Edits to a minibinder modelled against the copper chaperone PCu(A)C

The target is the copper chaperone PCu(A)C from Pseudomonadota.

Target sequence: MKFPTPLVRFTRAALPALLLSAGLAQAQVVVTGQWVRATVAQQKSTGAFMQLKSPTAVKLVSVSSPAAGVAEVHEMAMDGSVMRMRPVPALEVPANKPVELKPGSYHVMLMDLKKPIQDGEVVPLTLVFEDAAKNRQTVQVTAQARSLNRAAAPASGAKDPHAGHGDHKH

Starting minibinder sequence: MSEFEVLSRLAKRALDDARRNPGDEDARDAIYVMFLNLQYLYDNGKPGFEDILRELQDFIRRYESQ

Modelled complex:
């Protein structure tokens, strides 16, 4: 007679793994729609664009990428009749209000590019946010590089009363 | 071709595309992206972009005034 085999008692060894997930209950900035303008070899800089949304008010205080020697938030804005561009050391992200970084407004300027950025290339970005208490949150994302060359532009303006000779067809 | 010639041609092409395609957001975005690139070079001492930057400014001013 053999001893009974008690086997299948339980495999409760998985319980300790649940403790590791409890540390992520922070209000986190969400980065969406991120892309980088692809370059030709002669371009030493380009723009990165995205949407930022945060459940709490924060400031974007730092950007970096291994693709560039320097990365900064810049603003393009009309000053009277002149478009101006200047650095923004800290970009405000109000609670629950999307902030768009897009051409013609806020954007990330990638400067001193290490090499041309090819269409379809994946560009890592590291963003550092700071709340009112000076707590910092680091968000790492990837942005896809794209060319703005459009093959099929709509001909919506072809019927303008003073339209030129628009031979562009769809 | 030189850096100036290549970048000037790209900017002219973007201007032509945006003029032929009013309301195309990608064509407009290309204008702003060319402006930020050329303005950066100009601000860092690269000469020769004054006329093309003025063309980009004129387009942006007309667009922003709509």
């Amino acid at each position: 007679m053999k001893f009974p085999t008690p086997l299948v008692r339980f495999t409760r060894a998985a319980l300790p793994a649940l403790l590791l997930s409890a540390g992520l209950a922070q209000a986190q900035v969400v980065v969406t729609g991120q892309w980088v303008r692809a370059t030709v070899a002669q371009q030493k800089s380009t723009g990165a664009f995205m949407q930022l949304k945060s459940p709490t008010a924060v400031k974007l205080v730092s950007v970096s990428s291994p693709a560039a020697g320097v990365a900064e938030v810049h603003e393009m804005a009309m000053d009277g009749s002149v478009m101006r561009m200047r650095p923004v050391p800290a970009l405000e992200v109000p609670a629950n209000k999307p902030v768009e970084l897009k051409p013609g407004s806020y954007h990330v300027m990638l400067m001193d590019l290490k090499k041309p950025i090819q269409d379809g290339e994946v560009v890592p970005l590291t963003l550092v946010f700071e709340d009112a208490a000076k707590n910092r949150q680091t968000v790492q994302v990837t942005a896809q590089a794209r060319s703005l060359n459009r093959a099929a532009a709509p001909a919506s303006g072809a019927k303008d009363p003073h339209a030129g000779h628009g031979d562009h067809k769809h | 071709m030189s850096e100036f010639e290549v970048l000037s041609r790209l900017a002219k092409r973007a201007l032509d595309d945006a003029r032929r395609n009013p309301g195309d957001e990608d064509a407009r975005d290309a204008i702003y992206v060319m402006f930020l690139n050329l303005q950066y070079l100009y601000d860092n001492g690269k000469p020769g972009f004054e006329d093309i930057l003025r063309e980009l400014q004129d387009f942006i001013r007309r667009y922003e005034s709509q």

All structures and effects on binding described here are computed, and none has been measured.

Mutant 1. The edits p.Leu36Met and p.Phe59Met, made on the starting design, are together computed to be favorable. In binder helix 2, Leu36 lies against target Met76, His107 and Met109; Met36 keeps these partners and also reaches target Phe49 and Met85 as the binder shifts position. A longer, more flexible side chain plausibly suits this methionine-rich surface. Binder residue 59, in helix 3, has no stable target contact in either form, although an indirect contribution cannot be excluded. This mutant becomes the current lead.

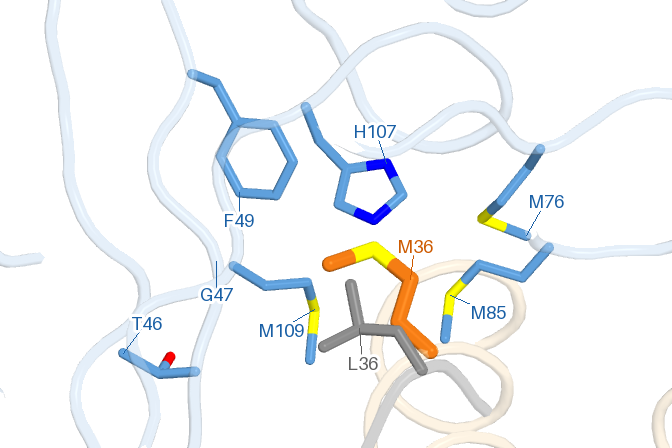
The p.Leu36Met edit, with the old side chain in gray, the new one in orange, and target residues including Phe49, Met76, Met85, His107 and Met109 in blue. In every panel, a dashed line is a polar contact in that particular model; some don't hold up in repeat predictions, and the text doesn't count them.

Mutant 2. With p.Asp24Glu and p.Val33Ile, the design is more likely to bind than the current lead, by the model. Val33 in binder helix 2 meets target Arg37, Pro103 and Leu148, and Ile33 adds target Phe49. The extra methyl group may fill this largely nonpolar site more completely. Binder loop residue 24 stays out of the interface, though its effect is not separated. Both edits are carried forward.

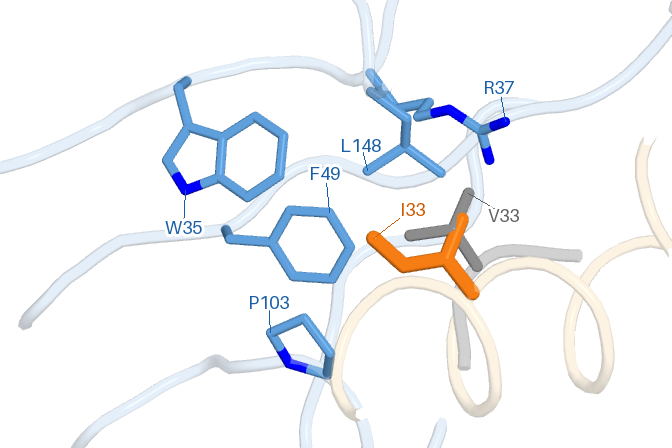
The p.Val33Ile edit beside target Trp35, Arg37, Phe49, Pro103 and Leu148.

Mutant 3. The combination of p.Arg20Asp, p.Ile33Val and p.Met59Leu is computed to be unfavorable. Shortening binder residue 33 removes its contact with target Leu148, while binder Leu10 and Arg61 lose target Val40 and Ser81, respectively. Binder residues 20 and 59 have no lasting target partner before or after. The result fits a preference for isoleucine over valine without isolating it, and the current lead stands.

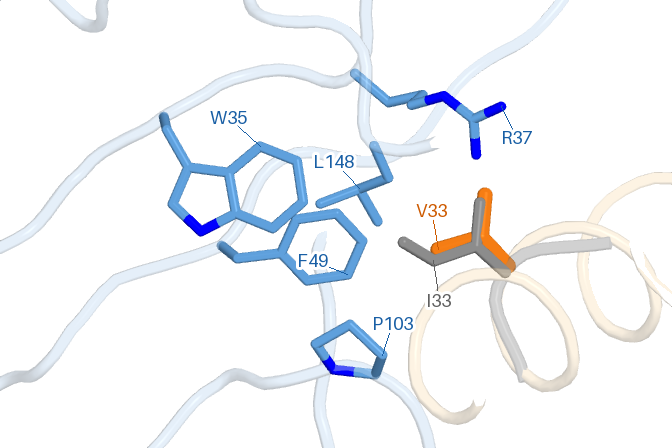
The p.Ile33Val edit beside target Trp35, Arg37, Phe49, Pro103 and Leu148.

Mutant 4. The single edit p.Met34Glu makes the design less likely to bind, by the model. Met34 in binder helix 2 only grazes target Arg37, whereas Glu34 hydrogen-bonds to target Gln43. The binder also moves: in helix 1, Val6, Leu7 and Leu10 give up packing against target Val40 and Gln43, and other residues of that helix meet target Met78, Val82 and Met83. The new hydrogen bond apparently does not make up for this rearrangement. The edit is not kept.

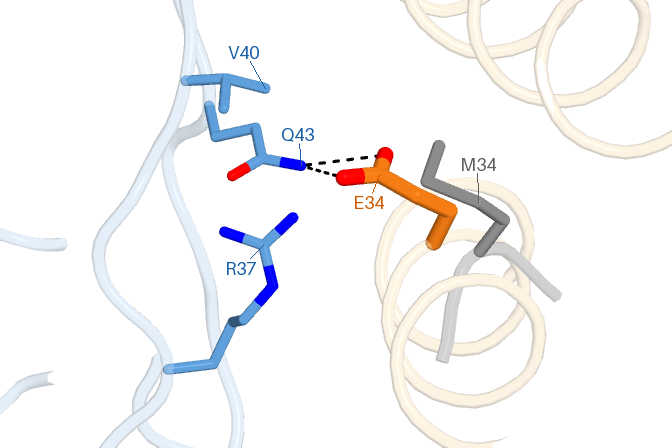
The p.Met34Glu edit with target Arg37, Val40 and Gln43.

Mutant 5. Together, p.Tyr32Thr and p.Ile33Phe are computed to be strongly unfavorable. In the current lead, binder Tyr32 in helix 2 covers target Met76, Met83, Pro103 and Gly104, and its neighbor Ile33 sits against target Arg37, Phe49, Pro103 and Leu148. The mutant cannot be placed reliably on the target, so its contacts are unknown. Removing one ring may leave a gap, and adding another next door may cause crowding. Neither edit is retained.

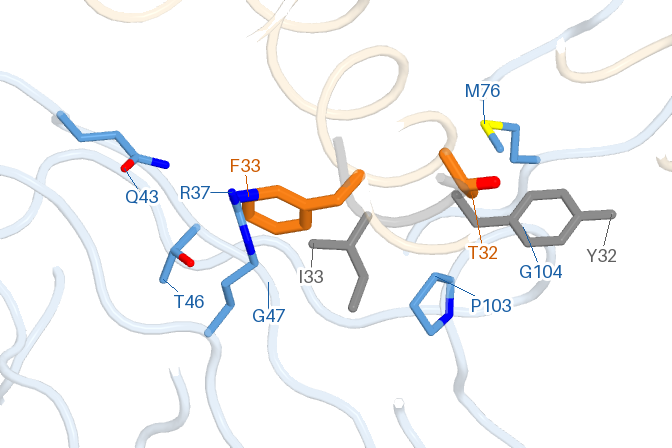
The p.Tyr32Thr and p.Ile33Phe edits with target residues including Arg37, Thr46, Met76 and Pro103.

Mutant 6. A design carrying p.Phe35Asp and p.Glu64Val is far less likely to bind, by the model. Binder Phe35 in helix 2 rests on target Met76 and Met83, which Asp35 scarcely reaches. Binder Glu64 in helix 3 lies along target Met78 and Met83, while Val64 finds no stable partner. The binder shifts, and its Tyr32 loses target Met76. A short carboxylate is probably a poor substitute for a ring among methionines, but either edit could account for the decline. Both are discarded.

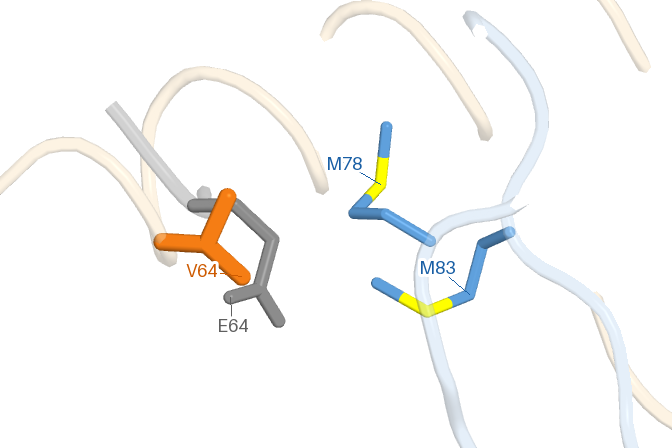
The p.Glu64Val edit with target Met78 and Met83.

Mutant 7. The pair p.Asp17Tyr and p.Gln57Ile is computed to be highly unfavorable. Gln57 in binder helix 3 contacts target Val82 and Met83 and hydrogen-bonds to the Met83 backbone. An isoleucine side chain cannot form that bond, and it only brushes target Ser81 and Met83. Binder Tyr32 and Glu64 also lose methionine contacts, despite gains at Ile33 and Met36. Since binder residue 17 in helix 1 remains outside the interface, loss of the amide is the likelier cause. The current lead is unchanged.

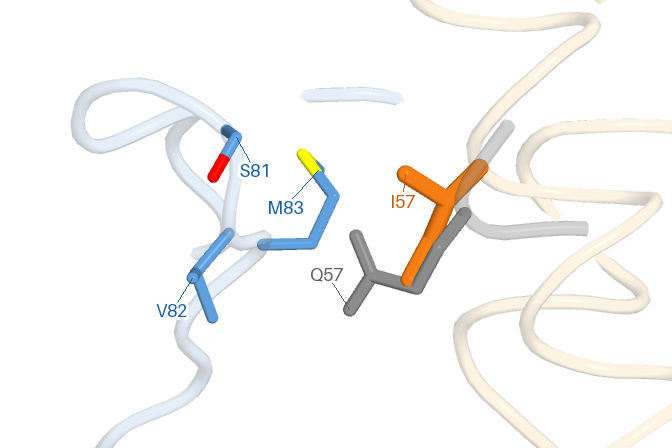
The p.Gln57Ile edit with target Ser81, Val82 and Met83.

Mutant 8. The edit p.Ser2Thr is computed to be about neutral. This loop residue at the binder's amino terminus makes only glancing contact with target Gln42 as either serine or threonine, so the added methyl group seems to have little to act on. It is not adopted.

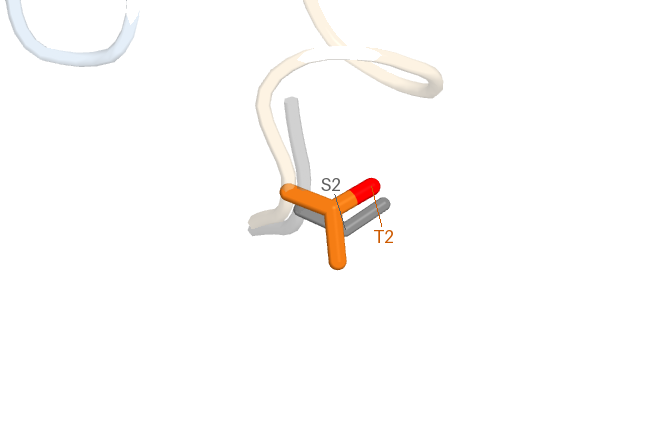
The p.Ser2Thr edit, with no target residue close enough to be drawn.

Mutant 9. By the model, p.Tyr32Gln leaves the design less likely to bind. Binder Gln32 still meets target Met76, Pro103 and Gly104, but target Met83 loses contact with both this position and binder Glu64. Binder Met36 gains packing against target Met76 and Met85, evidently without compensating. A flat aromatic face probably covers the methionine, proline and glycine surface better than a polar amide does. The current lead keeps Tyr32.

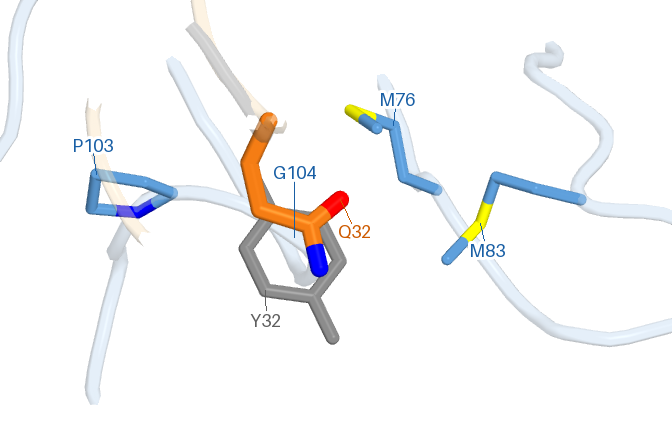
The p.Tyr32Gln edit with target Met76, Met83, Pro103 and Gly104.

Mutant 10. With p.Glu25Gln, the design is about as likely to bind as the current lead, by the model. Binder residue 25, early in helix 2, has no persistent target contact with or without its charge, which may explain the indifference. The edit is set aside.

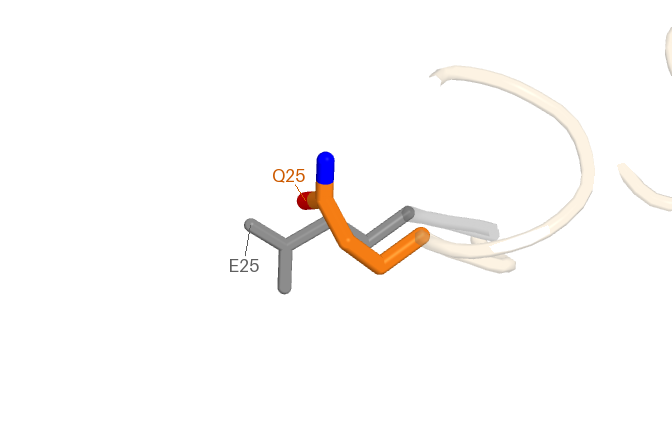
The p.Glu25Gln edit, with no target residue near enough to appear.

Mutant 11. The edits p.Arg13Lys and p.Tyr32Phe are computed to make little difference. Binder Phe32 retains the tyrosine's contacts with target Met76, Met83, Pro103 and Gly104, suggesting that the ring matters more than the hydroxyl. Binder residue 13 in helix 1 trades a marginal contact with target Lys159 for one with Asn149. Elsewhere, binder Met36 gains target Met76, while some packing against target Val40 and Ser45 is lost. The current lead remains in place.

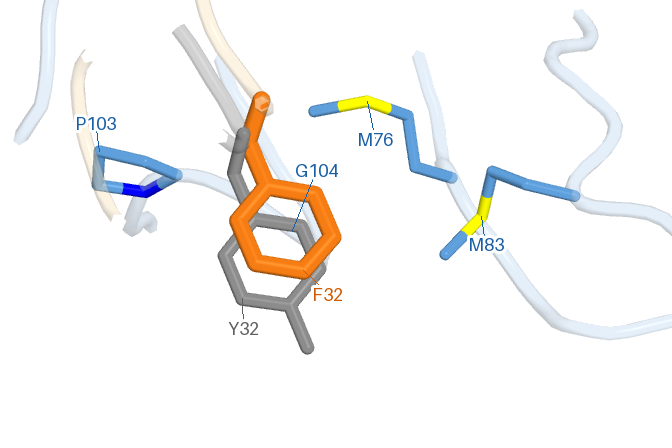
The p.Tyr32Phe edit with target Met76, Met83, Pro103 and Gly104.

Mutant 12. On its own, p.Leu7Asn is computed to be favorable. Leu7 in binder helix 1 leans on target Gln43, whereas Asn7 hydrogen-bonds to the backbone of target Gln42. Binder Leu10 takes over the contact with target Gln43, and binder Met36 gains target Met76 and Met85, although binder Val6 and Leu10 release target Val40. A small amide appears to suit this polar loop better than a hydrocarbon side chain. The edit enters the current lead.

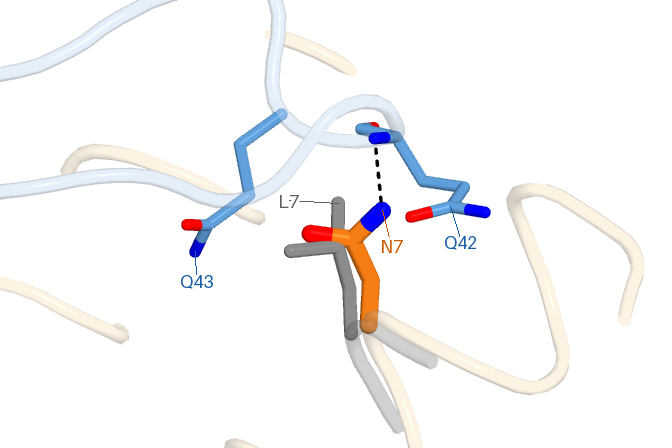
The p.Leu7Asn edit with target Gln42 and Gln43.

Mutant 13. Combining p.Met34Glu, p.Tyr42Ile and p.Gln57Asn gives a design that is more likely to bind, by the model. Binder Glu34 forms a salt bridge with target Arg37, where Met34 only skimmed target Gln43. Binder Asn57 gives up the glutamine's packing but hydrogen-bonds to the backbone of target Ser81 as well as Met83. Binder residue 42 has no stable target contact in either form. Elsewhere, binder Tyr40 gains target Lys44 and a bond to the Asp112 backbone, binder Arg61 exchanges its bond to target Ser81 for packing against Met78, and binder Glu64 loses target Met83. Glu34 alone is unfavorable in mutant 4, where it lacks the salt bridge, so either its value depends on context or the other edits outweigh it. All three are carried forward.

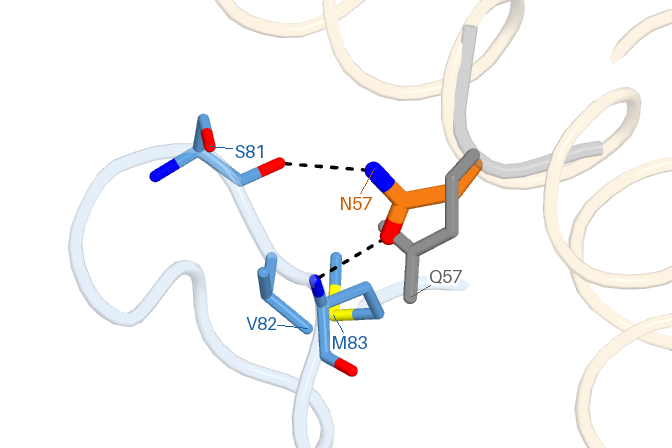
The p.Gln57Asn edit with target Ser81, Val82 and Met83.

Mutant 14. The pairing of p.Ser2Thr with p.Ile33Phe is computed to be strongly unfavorable. Binder Ile33 nestles against target Trp35, Arg37, Phe49 and Pro103; Phe33 keeps only Arg37 of these and meets target Thr46 and Leu148 instead. Binder residue 2 still just grazes target Gln42, and its edit is neutral in mutant 8. The phenylalanine is therefore the probable cause, perhaps because its ring is too large for the site. Neither edit is kept.

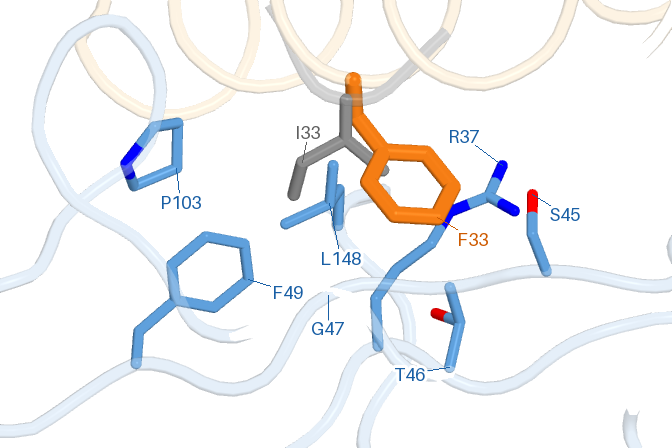
The p.Ile33Phe edit with target residues including Arg37, Thr46, Phe49, Pro103 and Leu148.

Mutant 15. With p.Asn7Leu and p.Met36Leu, both returns to starting residues, the design is much less likely to bind, by the model. Binder residue 7 loses its bond to the target Gln42 backbone, and binder residue 36 loses target Phe49 and Met76. The binder shifts, with helix 1 giving up contacts at target Gln42 and Gln43 and gaining them at Met78, Val82 and Met83, much as in mutant 4. Asn7 and Met36 may thus help hold the binder's orientation, and both stay in the current lead.

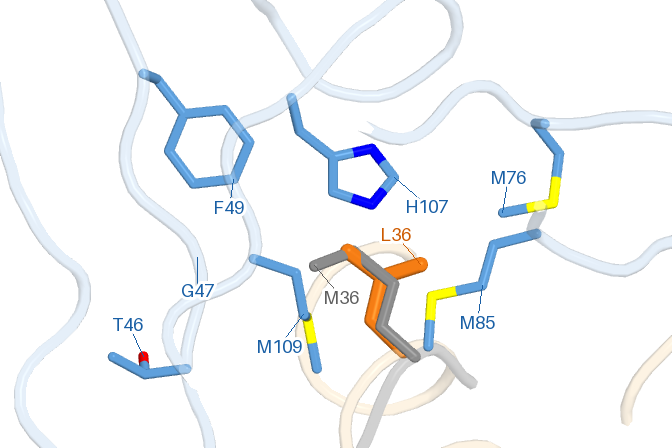
The p.Met36Leu edit with target residues including Phe49, Met76, Met85, His107 and Met109.

Mutant 16. The edits p.Ala30Leu and p.Tyr32Asp, both in helix 2, are computed to be unfavorable. Binder Ala30 fits against target Leu148, while the larger Leu30 makes only slight contact with it and with target Arg37. Binder Asp32 keeps the tyrosine's partners, target Met76, Pro103 and Gly104, so the contacts alone reveal no cost there, although a charge on this nonpolar patch plausibly carries one. Both edits are dropped.

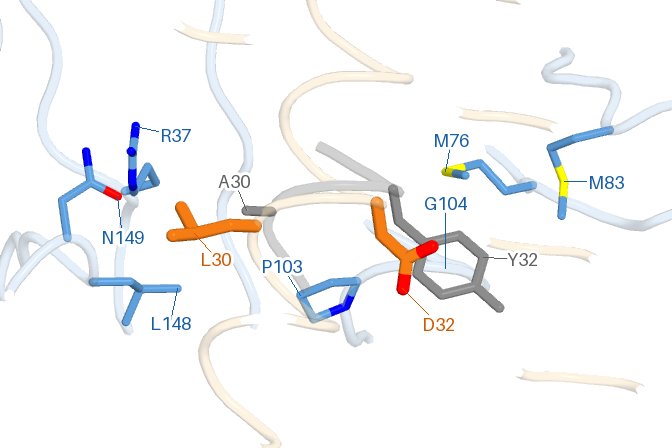
The p.Ala30Leu and p.Tyr32Asp edits with target residues including Arg37, Met76, Pro103, Gly104 and Leu148.

Mutant 17. By the model, p.Arg61Leu leaves the likelihood of binding roughly unchanged. Arg61 in binder helix 3 touches target Met78 and Ser81, and Leu61 retains only Ser81. Neither the charge nor the longer reach seems essential here. The current lead keeps arginine.

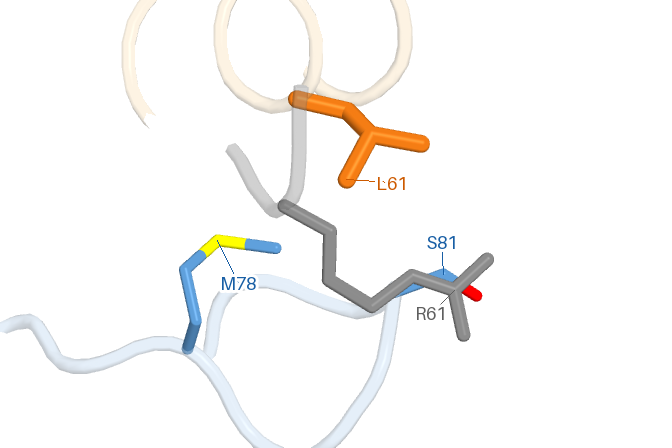
The p.Arg61Leu edit with target Met78 and Ser81.

Mutant 18. The set p.Arg13His, p.Tyr32Trp and p.Glu34Ala is computed to be unfavorable. Binder His13 hydrogen-bonds to the backbone of target Ala151, replacing a faint contact with Asn149, and binder Trp32 adds target Met83 to the tyrosine's partners. However, binder Ala34 cannot form the salt bridge with target Arg37, and binder Met36 and Glu64 lose target Met76 and Met78, respectively. These losses may outweigh the gains, though no single edit is isolated. None is retained.

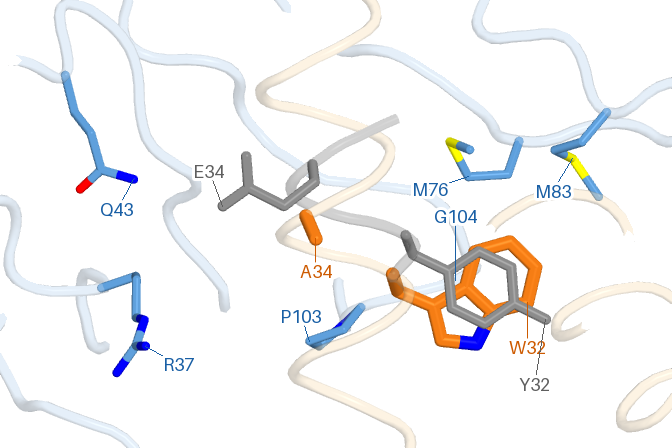
The p.Tyr32Trp and p.Glu34Ala edits with target residues including Arg37, Met76, Met83 and Pro103.

The best design overall is mutant 13, which is far more likely to bind than the starting design, by the model, and has a confidently predicted interface. It carries p.Leu7Asn, p.Asp24Glu, p.Val33Ile, p.Met34Glu, p.Leu36Met, p.Tyr42Ile, p.Gln57Asn and p.Phe59Met.

Final minibinder sequence: MSEFEVNSRLAKRALDDARRNPGEEDARDAIYIEFMNLQYLIDNGKPGFEDILRELNDMIRRYESQ

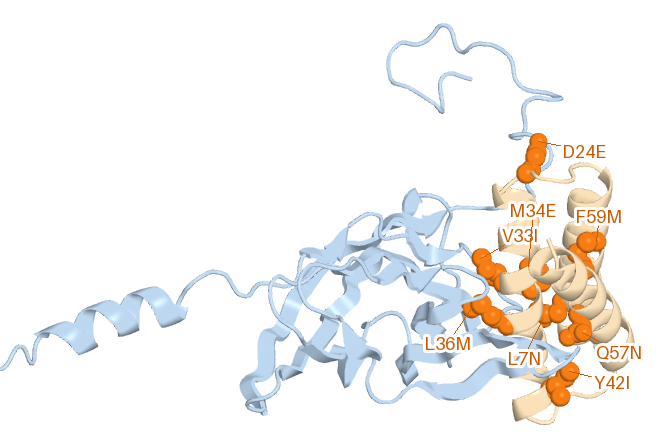
The whole final complex, with the target in pale blue, the binder in pale orange, and side chains that differ from the start as orange spheres.

Against this target, the predictions favor a binder whose helix 2 lays nonpolar side chains across the methionine-rich strands and adjoining loops. Binder position 32 does best with tyrosine, or apparently phenylalanine, over target Met76, Pro103 and Gly104. Edits made in combination point to isoleucine at binder position 33 against target Trp35, Arg37, Phe49 and Pro103, phenylalanine at 35 against target Met76 and Met83, and methionine at 36 among target Phe49, Met76, Met85, His107 and Met109. Binder Asn37 bonds to target Ser45 and binder Tyr40 covers target Met109 and Met111, but neither is tested by an edit.

Around this core, the predictions favor amides that hydrogen-bond to the target backbone: asparagine at binder position 7 for target Gln42, and asparagine or glutamine at binder position 57 for target Met83. Glutamate at binder position 34 belongs to the favored design, where it pairs with target Arg37, but is not beneficial in every setting. On the binder, the predictions argue against glutamine at 32 and phenylalanine at 33 and, less directly, against threonine or aspartate at 32, aspartate at 35, isoleucine at 57 and valine at 64. The single edits at binder positions 2, 25 and 61 have little computed effect.